# Mutating a minibinder against a curlin repeat protein

The target was a curlin associated repeat-containing protein from Halonatronomonas betaini, and the sequence used may represent just one of its domains. The starting design was a 68-residue minibinder.

Target sequence: MNLGDIYQAGPDMNADIEQDGIINTALIYQIWARENNSIIKQEGESNFANINLMSSVEGKARINQEGIANEAEIFGDIAHRGIYSINQIGEANTVNINQHDFVEGNEAQIDQFGDNNEAQIVQFAVDWNITGNNEGSIVQRGNDNSALINQTAAEDIATINQEGNSNSATVIQGN

Starting design: MIVIVDLSDKYKKVKLINDDGDETEVEIDVDDSIDSVTVTDDEVIVVAGDKTYVFEIDDDDFELKLIQ

Modelled complex:
């Protein structure tokens, strides 16, 4: 048995959940929002996906999981016109994309191929400066790799590519 | 600014491209496995084996200067 739950309040919202397998959980929960397009596709067992774009408009979020016990979350709070994508193939991989506090136009892409990889992209405003139009991309191939992109300025681009095992990479842009 | 951290089988490098389009990079050529690479606004820090390598990002010349 899989659990799929969509709760959205606001105009012109589009959400789709496609689950093939067992014990998969997919949640799309968005209120005070409009014109968001959210898609979750899961194949396998015990995968968890959550898309939550609160107080956010014109966002596109996609999570694809194939395998076992992969975990993915896309969270936005006051995050407009962003494009977020997570692809996990393997076992026990973890991804978080976090967008909050008055951001616009950000892009975040995370692809994991293997087992026990962890990745996070955080894009948020820290002061009165406009934070937005940042691009973060993480690709992990192998096992036990860790990656973090933290972008708090504007128009920055960060790419992390990891092949192998047990290495860590962190990019921090903005002060 | 564009930051590229490439820890692939073929080669391992950090490449930076500033807003003017100037580029600088460091190829991480160490015998030991790379434990971590951290890039901030000011530094590139590489940990491999027992050693830590710190490169300063020099805004004047836009160069990576090893300081350890």
């Amino acid at each position: 048995m899989n659990l799929g739950d969509i709760y959205q309040a606001g105009p012109d919202m589009n959400a789709d959940i496609e689950q093939d397998g067992i014990i998969n959980t997919a949640l799309i929960y968005q209120i005070w929002a409009r014109e968001n397009n959210s898609i979750i596709k899961q194949e396998g067992e015990s995968n968890f996906a959550n898309i939550n774009l609160m107080s956010s408009v014109e966002g596109k979020a996609r999570i694809n999981q194939e395998g076992i016990a992969n975990e993915a979350e896309i969270f936005g709070d006051i995050a407009h016109r962003g494009i977020y994508s997570i692809n996990q193939i393997g076992e026990a991989n973890t991804v978080n994309i976090n967008q909050h506090d008055f951001v616009e136009g950000n892009e975040a892409q995370i692809d994991q191929f293997g087992d026990n990889n962890e990745a996070q992209i955080v894009q948020f405003a820290v002061d009165w400066n406009i934070t937005g139009n940042n691009e973060g991309s993480i690709v992990q191939r192998g096992n036990d790799n860790s990656a973090l992109i933290n972008q708090t300025a504007a128009e920055d681009i960060a790419t992390i590519n990891q092949e192998g095992n047990s290495n860590s990479a962190t990019v921090i842009q903005g002060n | 600014m564009i930051v590229i951290v490439d820890l692939s089988d073929k080669y391992k490098k950090v490449k930076l491209i500033n807003d003017d389009g100037d580029e600088t990079e460091v190829e991480i050529d160490v015998d030991d496995s790379i434990d971590s690479v951290t890039v901030t606004d000011d530094e590139v820090i590489v940990v491999a084996g027992d050693k830590t390598y710190v490169f300063e990002i020099d805004d004047d010349d836009f160069e990576l200067k090893l300081i350890q």

The binder sat against the target's C-terminal strands, joined to them by backbone hydrogen bonds as in a β-sheet. Its N-terminus and first strand ran along the target from Ile157 to Glu163, while its fourth strand paired with the stretch from Ser168 to Ile172. Just past that strand, the binder's Asp41 hydrogen-bonded to the target's last residues, Gly174 and Asn175.

All structures and binding effects described here were computed with a model, not measured. Each mutant was made from the working design, meaning the best one so far, and compared with it.

## M1I

The predicted affinity of the M1I mutant fell far short of the starting design's. Met1, at the binder's N-terminus, had used its backbone to hydrogen-bond with the target's Asp156, Ile157 and Gln173. With isoleucine there, the model could not place the binder reliably. Isoleucine branches right beside the backbone and may have crowded those bonds, though without a dependable structure this is a guess. Met1 stayed.

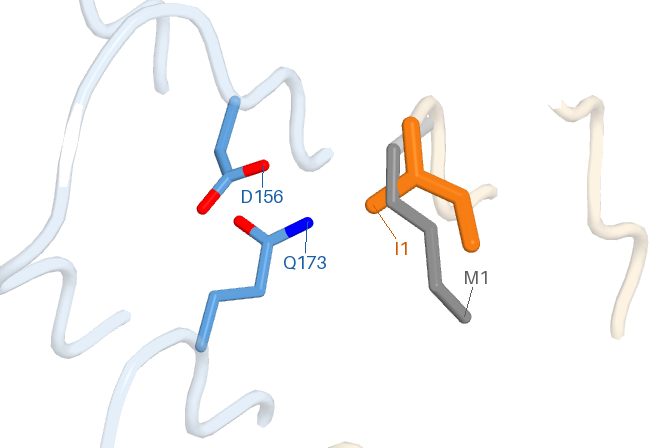
M1I near the target's Asp156 and Gln173, with the old side chain in gray, the new one in orange and target residues in blue. Only one of the repeated predictions is pictured each time, with dashes for its possible hydrogen bonds; the discussion ignores those that don't recur across predictions.

## L7E

For L7E, the computed effect on binding was strongly negative. Leu7, in the first strand, had paired with the backbone of the target's Asn161 and Glu163 and rested against Gln162. The glutamate mutant had no trustworthy bound structure. A negative charge is costly to shield from water, and this one would also have been close in the sheet to the target's acidic Glu163, so charge is a plausible cause. The leucine was kept.

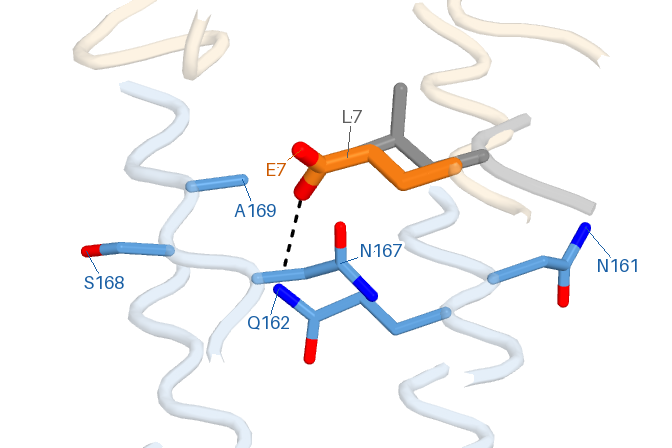
L7E with the target's Asn161, Gln162, Asn167, Ser168 and Ala169.

## K10N

According to the model, binding rose sharply after K10N. Position 10 lay in the loop after the binder's first strand, and neither lysine nor asparagine made lasting contact with the target, so the contacts do not explain the gain. Asparagine readily adopts the backbone angles found in turns and may have steadied the loop beside the binding strand. This mutant became the working design.

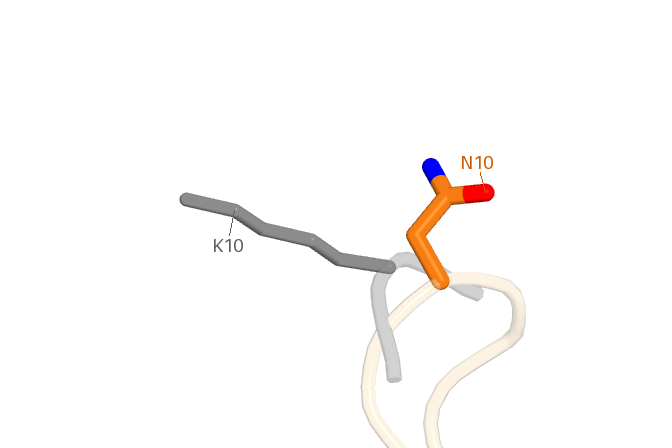
K10N, with no target residue near enough to be drawn.

## D35Q

D35Q gave a lower predicted affinity than the working design. Asp35, in the fourth strand, paired with the backbone of the target's Ser168, and glutamine preserved that pairing. Elsewhere, the binder's Asp9 no longer lay close to the like-charged Glu163 of the target, which would ordinarily be welcome. Nothing in these contacts accounts for the decline, and the mutation was dropped.

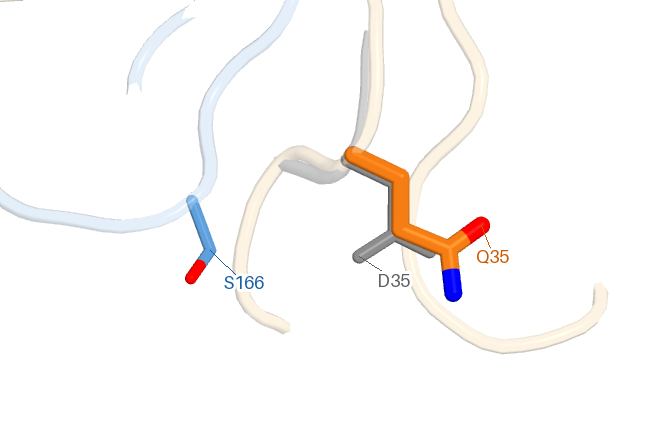
D35Q beside the target's Ser166.

## D35H

Computed against the working design, D35H was much worse for binding. Histidine made the same backbone link to the target's Ser168 as aspartate had. Its bulky ring may have fitted poorly at this point in the strand, but no change in contacts confirmed that. Asp35 remained.

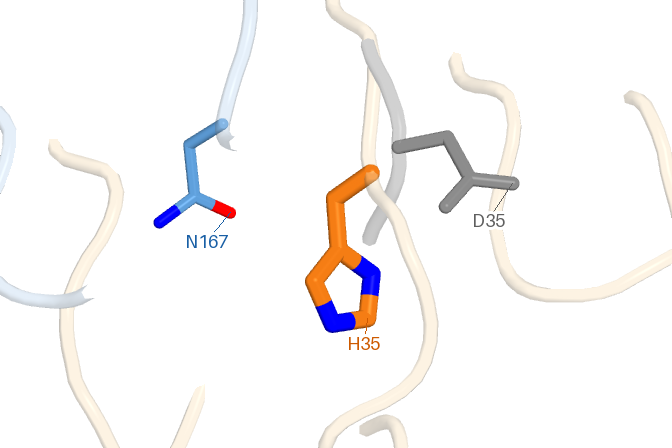
D35H beside the target's Asn167.

## K12V

Modelled binding moved upward with K12V. Position 12 belonged to the binder's second strand, and neither residue there touched the target consistently. The changes appeared elsewhere: the binder's Ile4 now met the target's Thr159, Leu7 reached Asn167, and Asp9 settled against Gly164. Ser8 lost its contact with the target's Glu163, and Asp9 was no longer near that residue's negative charge.

Valine favors β-strands, so it may have firmed up the binder's sheet and adjusted how the first strand was presented. K12V joined K10N in the working design.

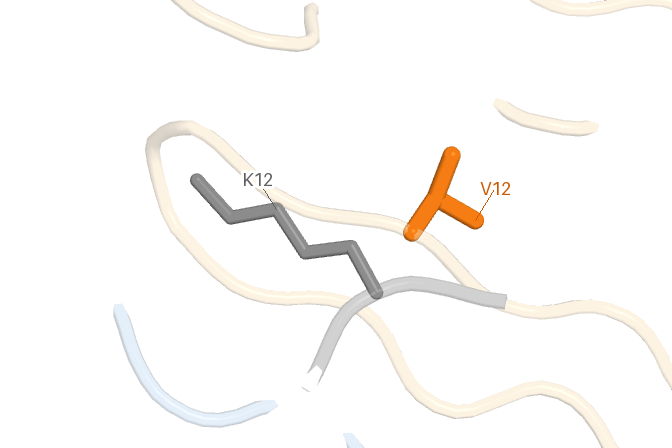
K12V, with no target residue within drawing range.

## D35S

The affinity predicted for D35S trailed that of the working design. Serine retained the backbone pairing with the target's Ser168, and its backbone also formed a hydrogen bond to Asn167. An extra hydrogen bond need not be a net gain, since both partners give up bonds to water to make it. The contacts left the loss unexplained, and serine was not adopted.

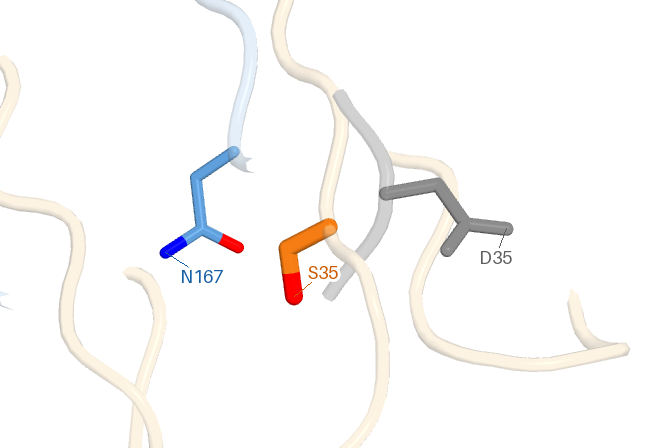
D35S next to the target's Asn167.

## L7M

L7M had a large negative effect on computed binding. Methionine kept leucine's backbone bonds to the target's Asn161 and Glu163 and its contacts with Gln162 and Asn167, and it also reached Ser168 and Ala169. Meanwhile, Val39 in the binder's fourth strand lost touch with the target's Val171. The longer, wholly nonpolar side chain may have fitted awkwardly between the two target strands. Touching more residues did not help, and Leu7 was retained.

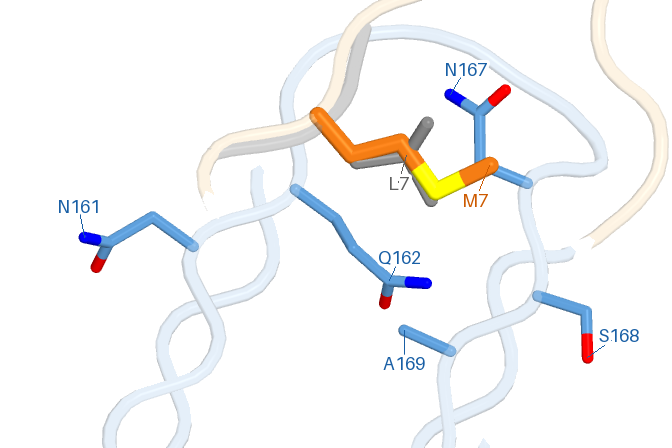
L7M among the target's Asn161, Gln162, Asn167, Ser168 and Ala169.

## T38P

In the model, binding dropped steeply after T38P. Thr38 had lain against the target's Thr170, between Val37 and Val39, both of which paired with the target's backbone. No credible complex emerged for the mutant. Proline lacks a backbone NH and restricts the chain's geometry, so it probably distorted the fourth strand where regular pairing was needed. The threonine stayed.

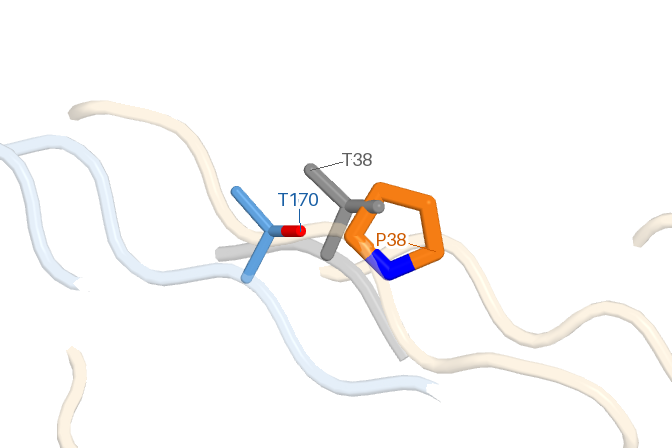
T38P laid onto the earlier design's pose, with the target's Thr170.

## V3H

V3H left the predicted affinity far below the working design's. Val3, in the first strand, had paired with the target's Ile157 and Thr159 while its side chain nestled against Val171 and Gln173. Histidine preserved all of this and added a hydrogen bond to Gln173. The likely difficulty was fitting a larger, polar ring into a partly hydrophobic spot suited to compact valine. The mutation was discarded.

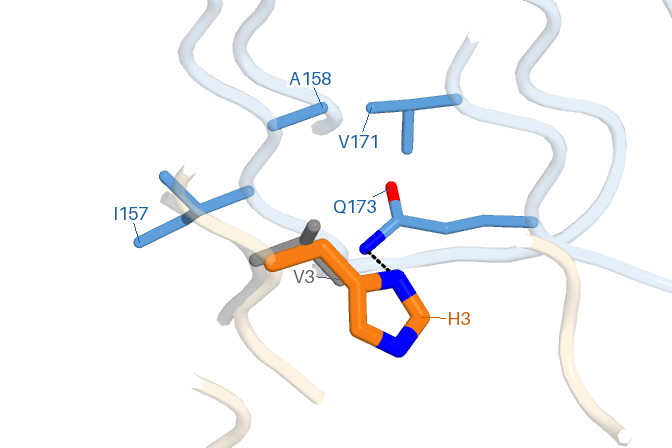
V3H with the target's Ile157, Ala158, Val171 and Gln173.

## T40V

The computed outcome for T40V was a large loss in binding. Thr40, in the loop just after the fourth strand, had leaned on the target's Ile172, and with valine the model found no convincing placement. The two side chains have nearly the same shape, but valine has a methyl group in place of the hydroxyl. That hydroxyl may have supported the binder's loop, which also carried Asp41. Thr40 was kept.

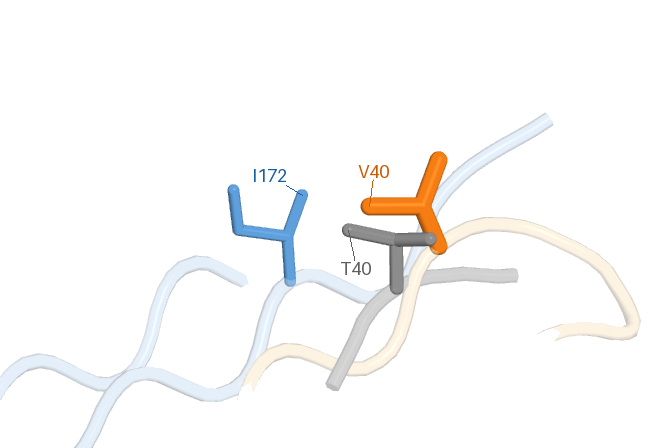
T40V beside the target's Ile172.

## D35L

Predicted binding moved neither clearly up nor down with D35L. Leucine maintained the backbone pairing with the target's Ser168, as every residue tried here had. Its tolerance argues against a strict need for negative charge. Leucine and aspartate have a similar branched outline, which might matter, but the contacts did not reveal why they outperformed glutamine, histidine and serine. The working design kept aspartate.

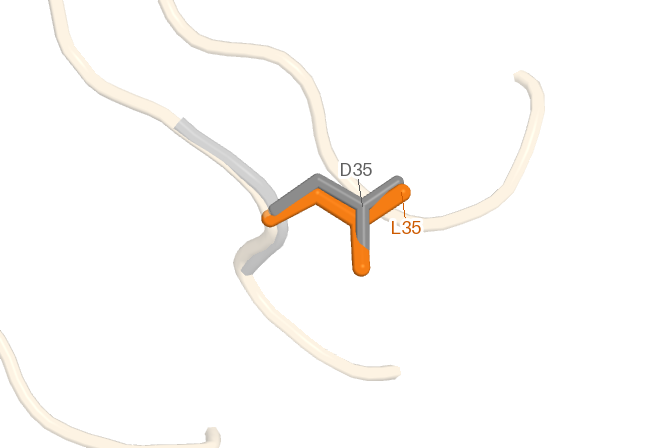
D35L, with no target residue close enough to appear.

## M1R

The predicted affinity of the M1R mutant exceeded that of the working design. Arginine made the same backbone hydrogen bonds as methionine, to the target's Asp156, Ile157 and Gln173. In the fourth strand, the binder's Val37 gained contact with the target's Ala169, while Val39 lost contact with Val171. It is tempting to credit attraction to Asp156, but no salt bridge appeared, and the source of the gain was unclear. M1R was carried forward.

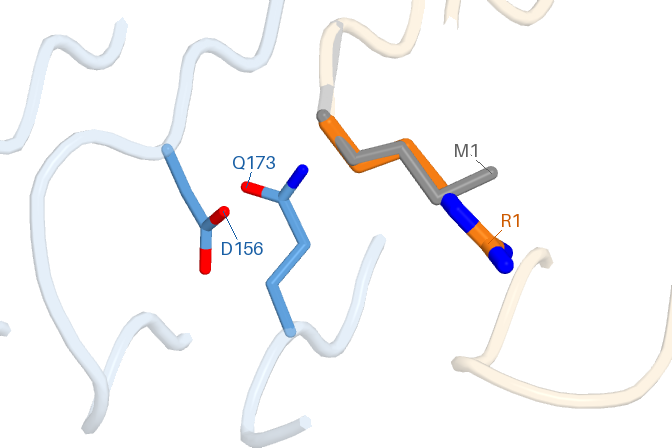
M1R near the target's Asp156 and Gln173.

## R1A

Computed against the new working design, R1A was essentially flat for binding. Alanine reproduced arginine's backbone bonds to the target's Asp156, Ile157 and Gln173, suggesting that neither a long side chain nor a positive charge was needed. Of the residues tried here, only isoleucine branched beside the backbone, and only it lost a reliable bound structure, although it was tested in an earlier design. Arg1 stayed.

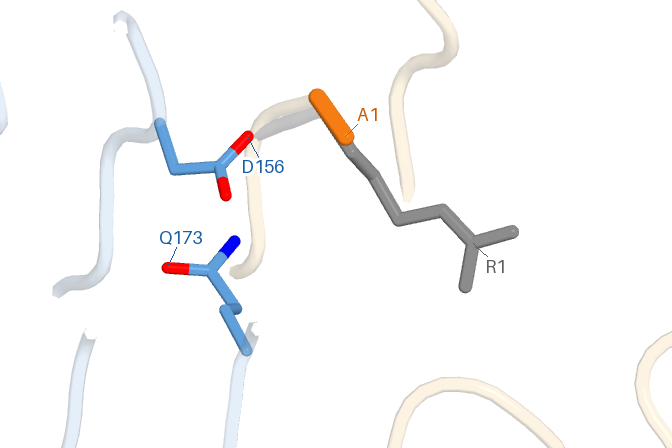
R1A near the target's Asp156 and Gln173.

## L7Q

Modelled binding held about level after L7Q. Leucine had been touching the target's Gln162, Asn167 and Ala169. Glutamine kept the strand pairing and the Asn167 contact, gave up Ala169, and hydrogen-bonded to Gln162 and the backbone of Ser168. The binder's Val39 also regained contact with the target's Val171.

These polar bonds may have compensated for leucine's packing, an option methionine lacked. Glutamine is also close to glutamate in shape, which supports charge as the problem in L7E. With no clear gain, Leu7 was retained.

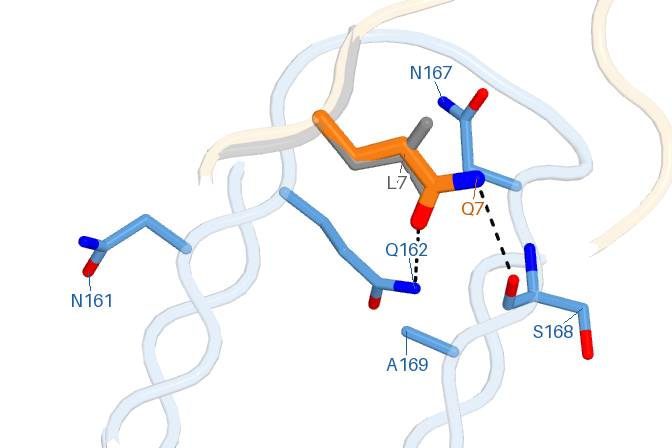
L7Q among the target's Asn161, Gln162, Asn167, Ser168 and Ala169.

## D6E

The predicted affinity with D6E roughly equalled the working design's. Asp6, in the first strand, had hydrogen-bonded to the target's Asn161, whereas the longer glutamate only grazed it. That bond therefore seems to have contributed little. The working design was unchanged.

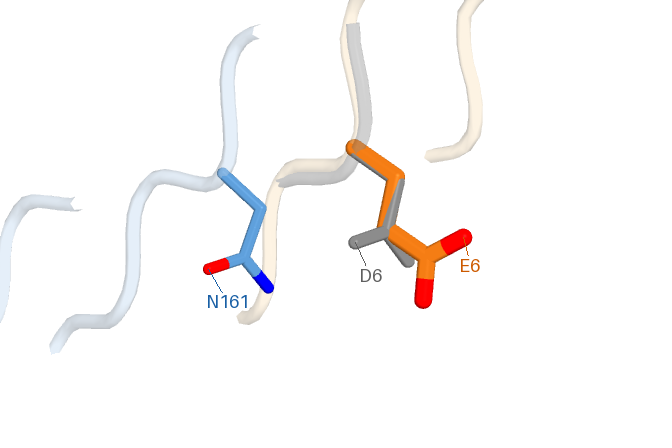
D6E beside the target's Asn161.

## The final design

The best design combined K10N, K12V and M1R. It was predicted to bind far better than the starting design, and the model was confident in its interface.

Final design: RIVIVDLSDNYVKVKLINDDGDETEVEIDVDDSIDSVTVTDDEVIVVAGDKTYVFEIDDDDFELKLIQ

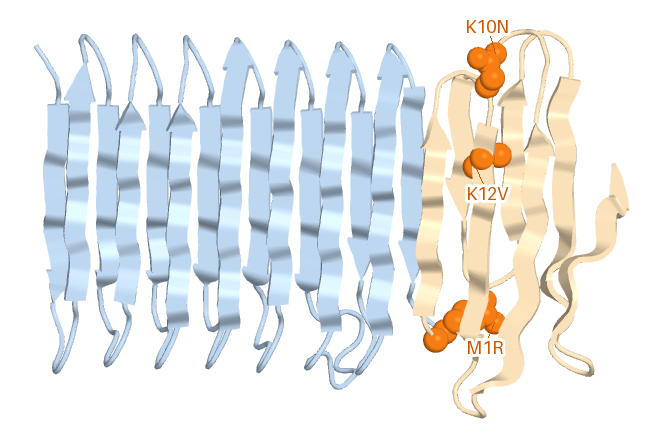
The whole final complex, with the target in pale blue, the binder in pale orange and the side chains that differ from the start as orange spheres.

## What this target wants from a binder

The predictions favor a binder that pairs its backbone with both target strands: binder positions 1, 3, 5 and 7 along Ile157 to Glu163, and positions 35, 37 and 39 along Ser168 to Ile172. Asp41 meets the target's C-terminus, though it was never varied.

Along the first of these, the model prefers arginine or alanine at position 1, compact valine at 3, and leucine or neutral, hydrogen-bonding glutamine at 7, with either acidic residue acceptable at 6. Along the second, it favors aspartate or leucine at 35 and threonine at 38 and 40. Away from the interface, asparagine at 10 and valine at 12 are favored, perhaps because they support the binder's fold.

The predictions argue against isoleucine at 1, histidine at 3, glutamate or methionine at 7, glutamine, serine or especially histidine at 35, proline at 38, and loss of the hydroxyl at 40. Overall, they favor well-formed strands and well-fitted side chains over simply adding contacts.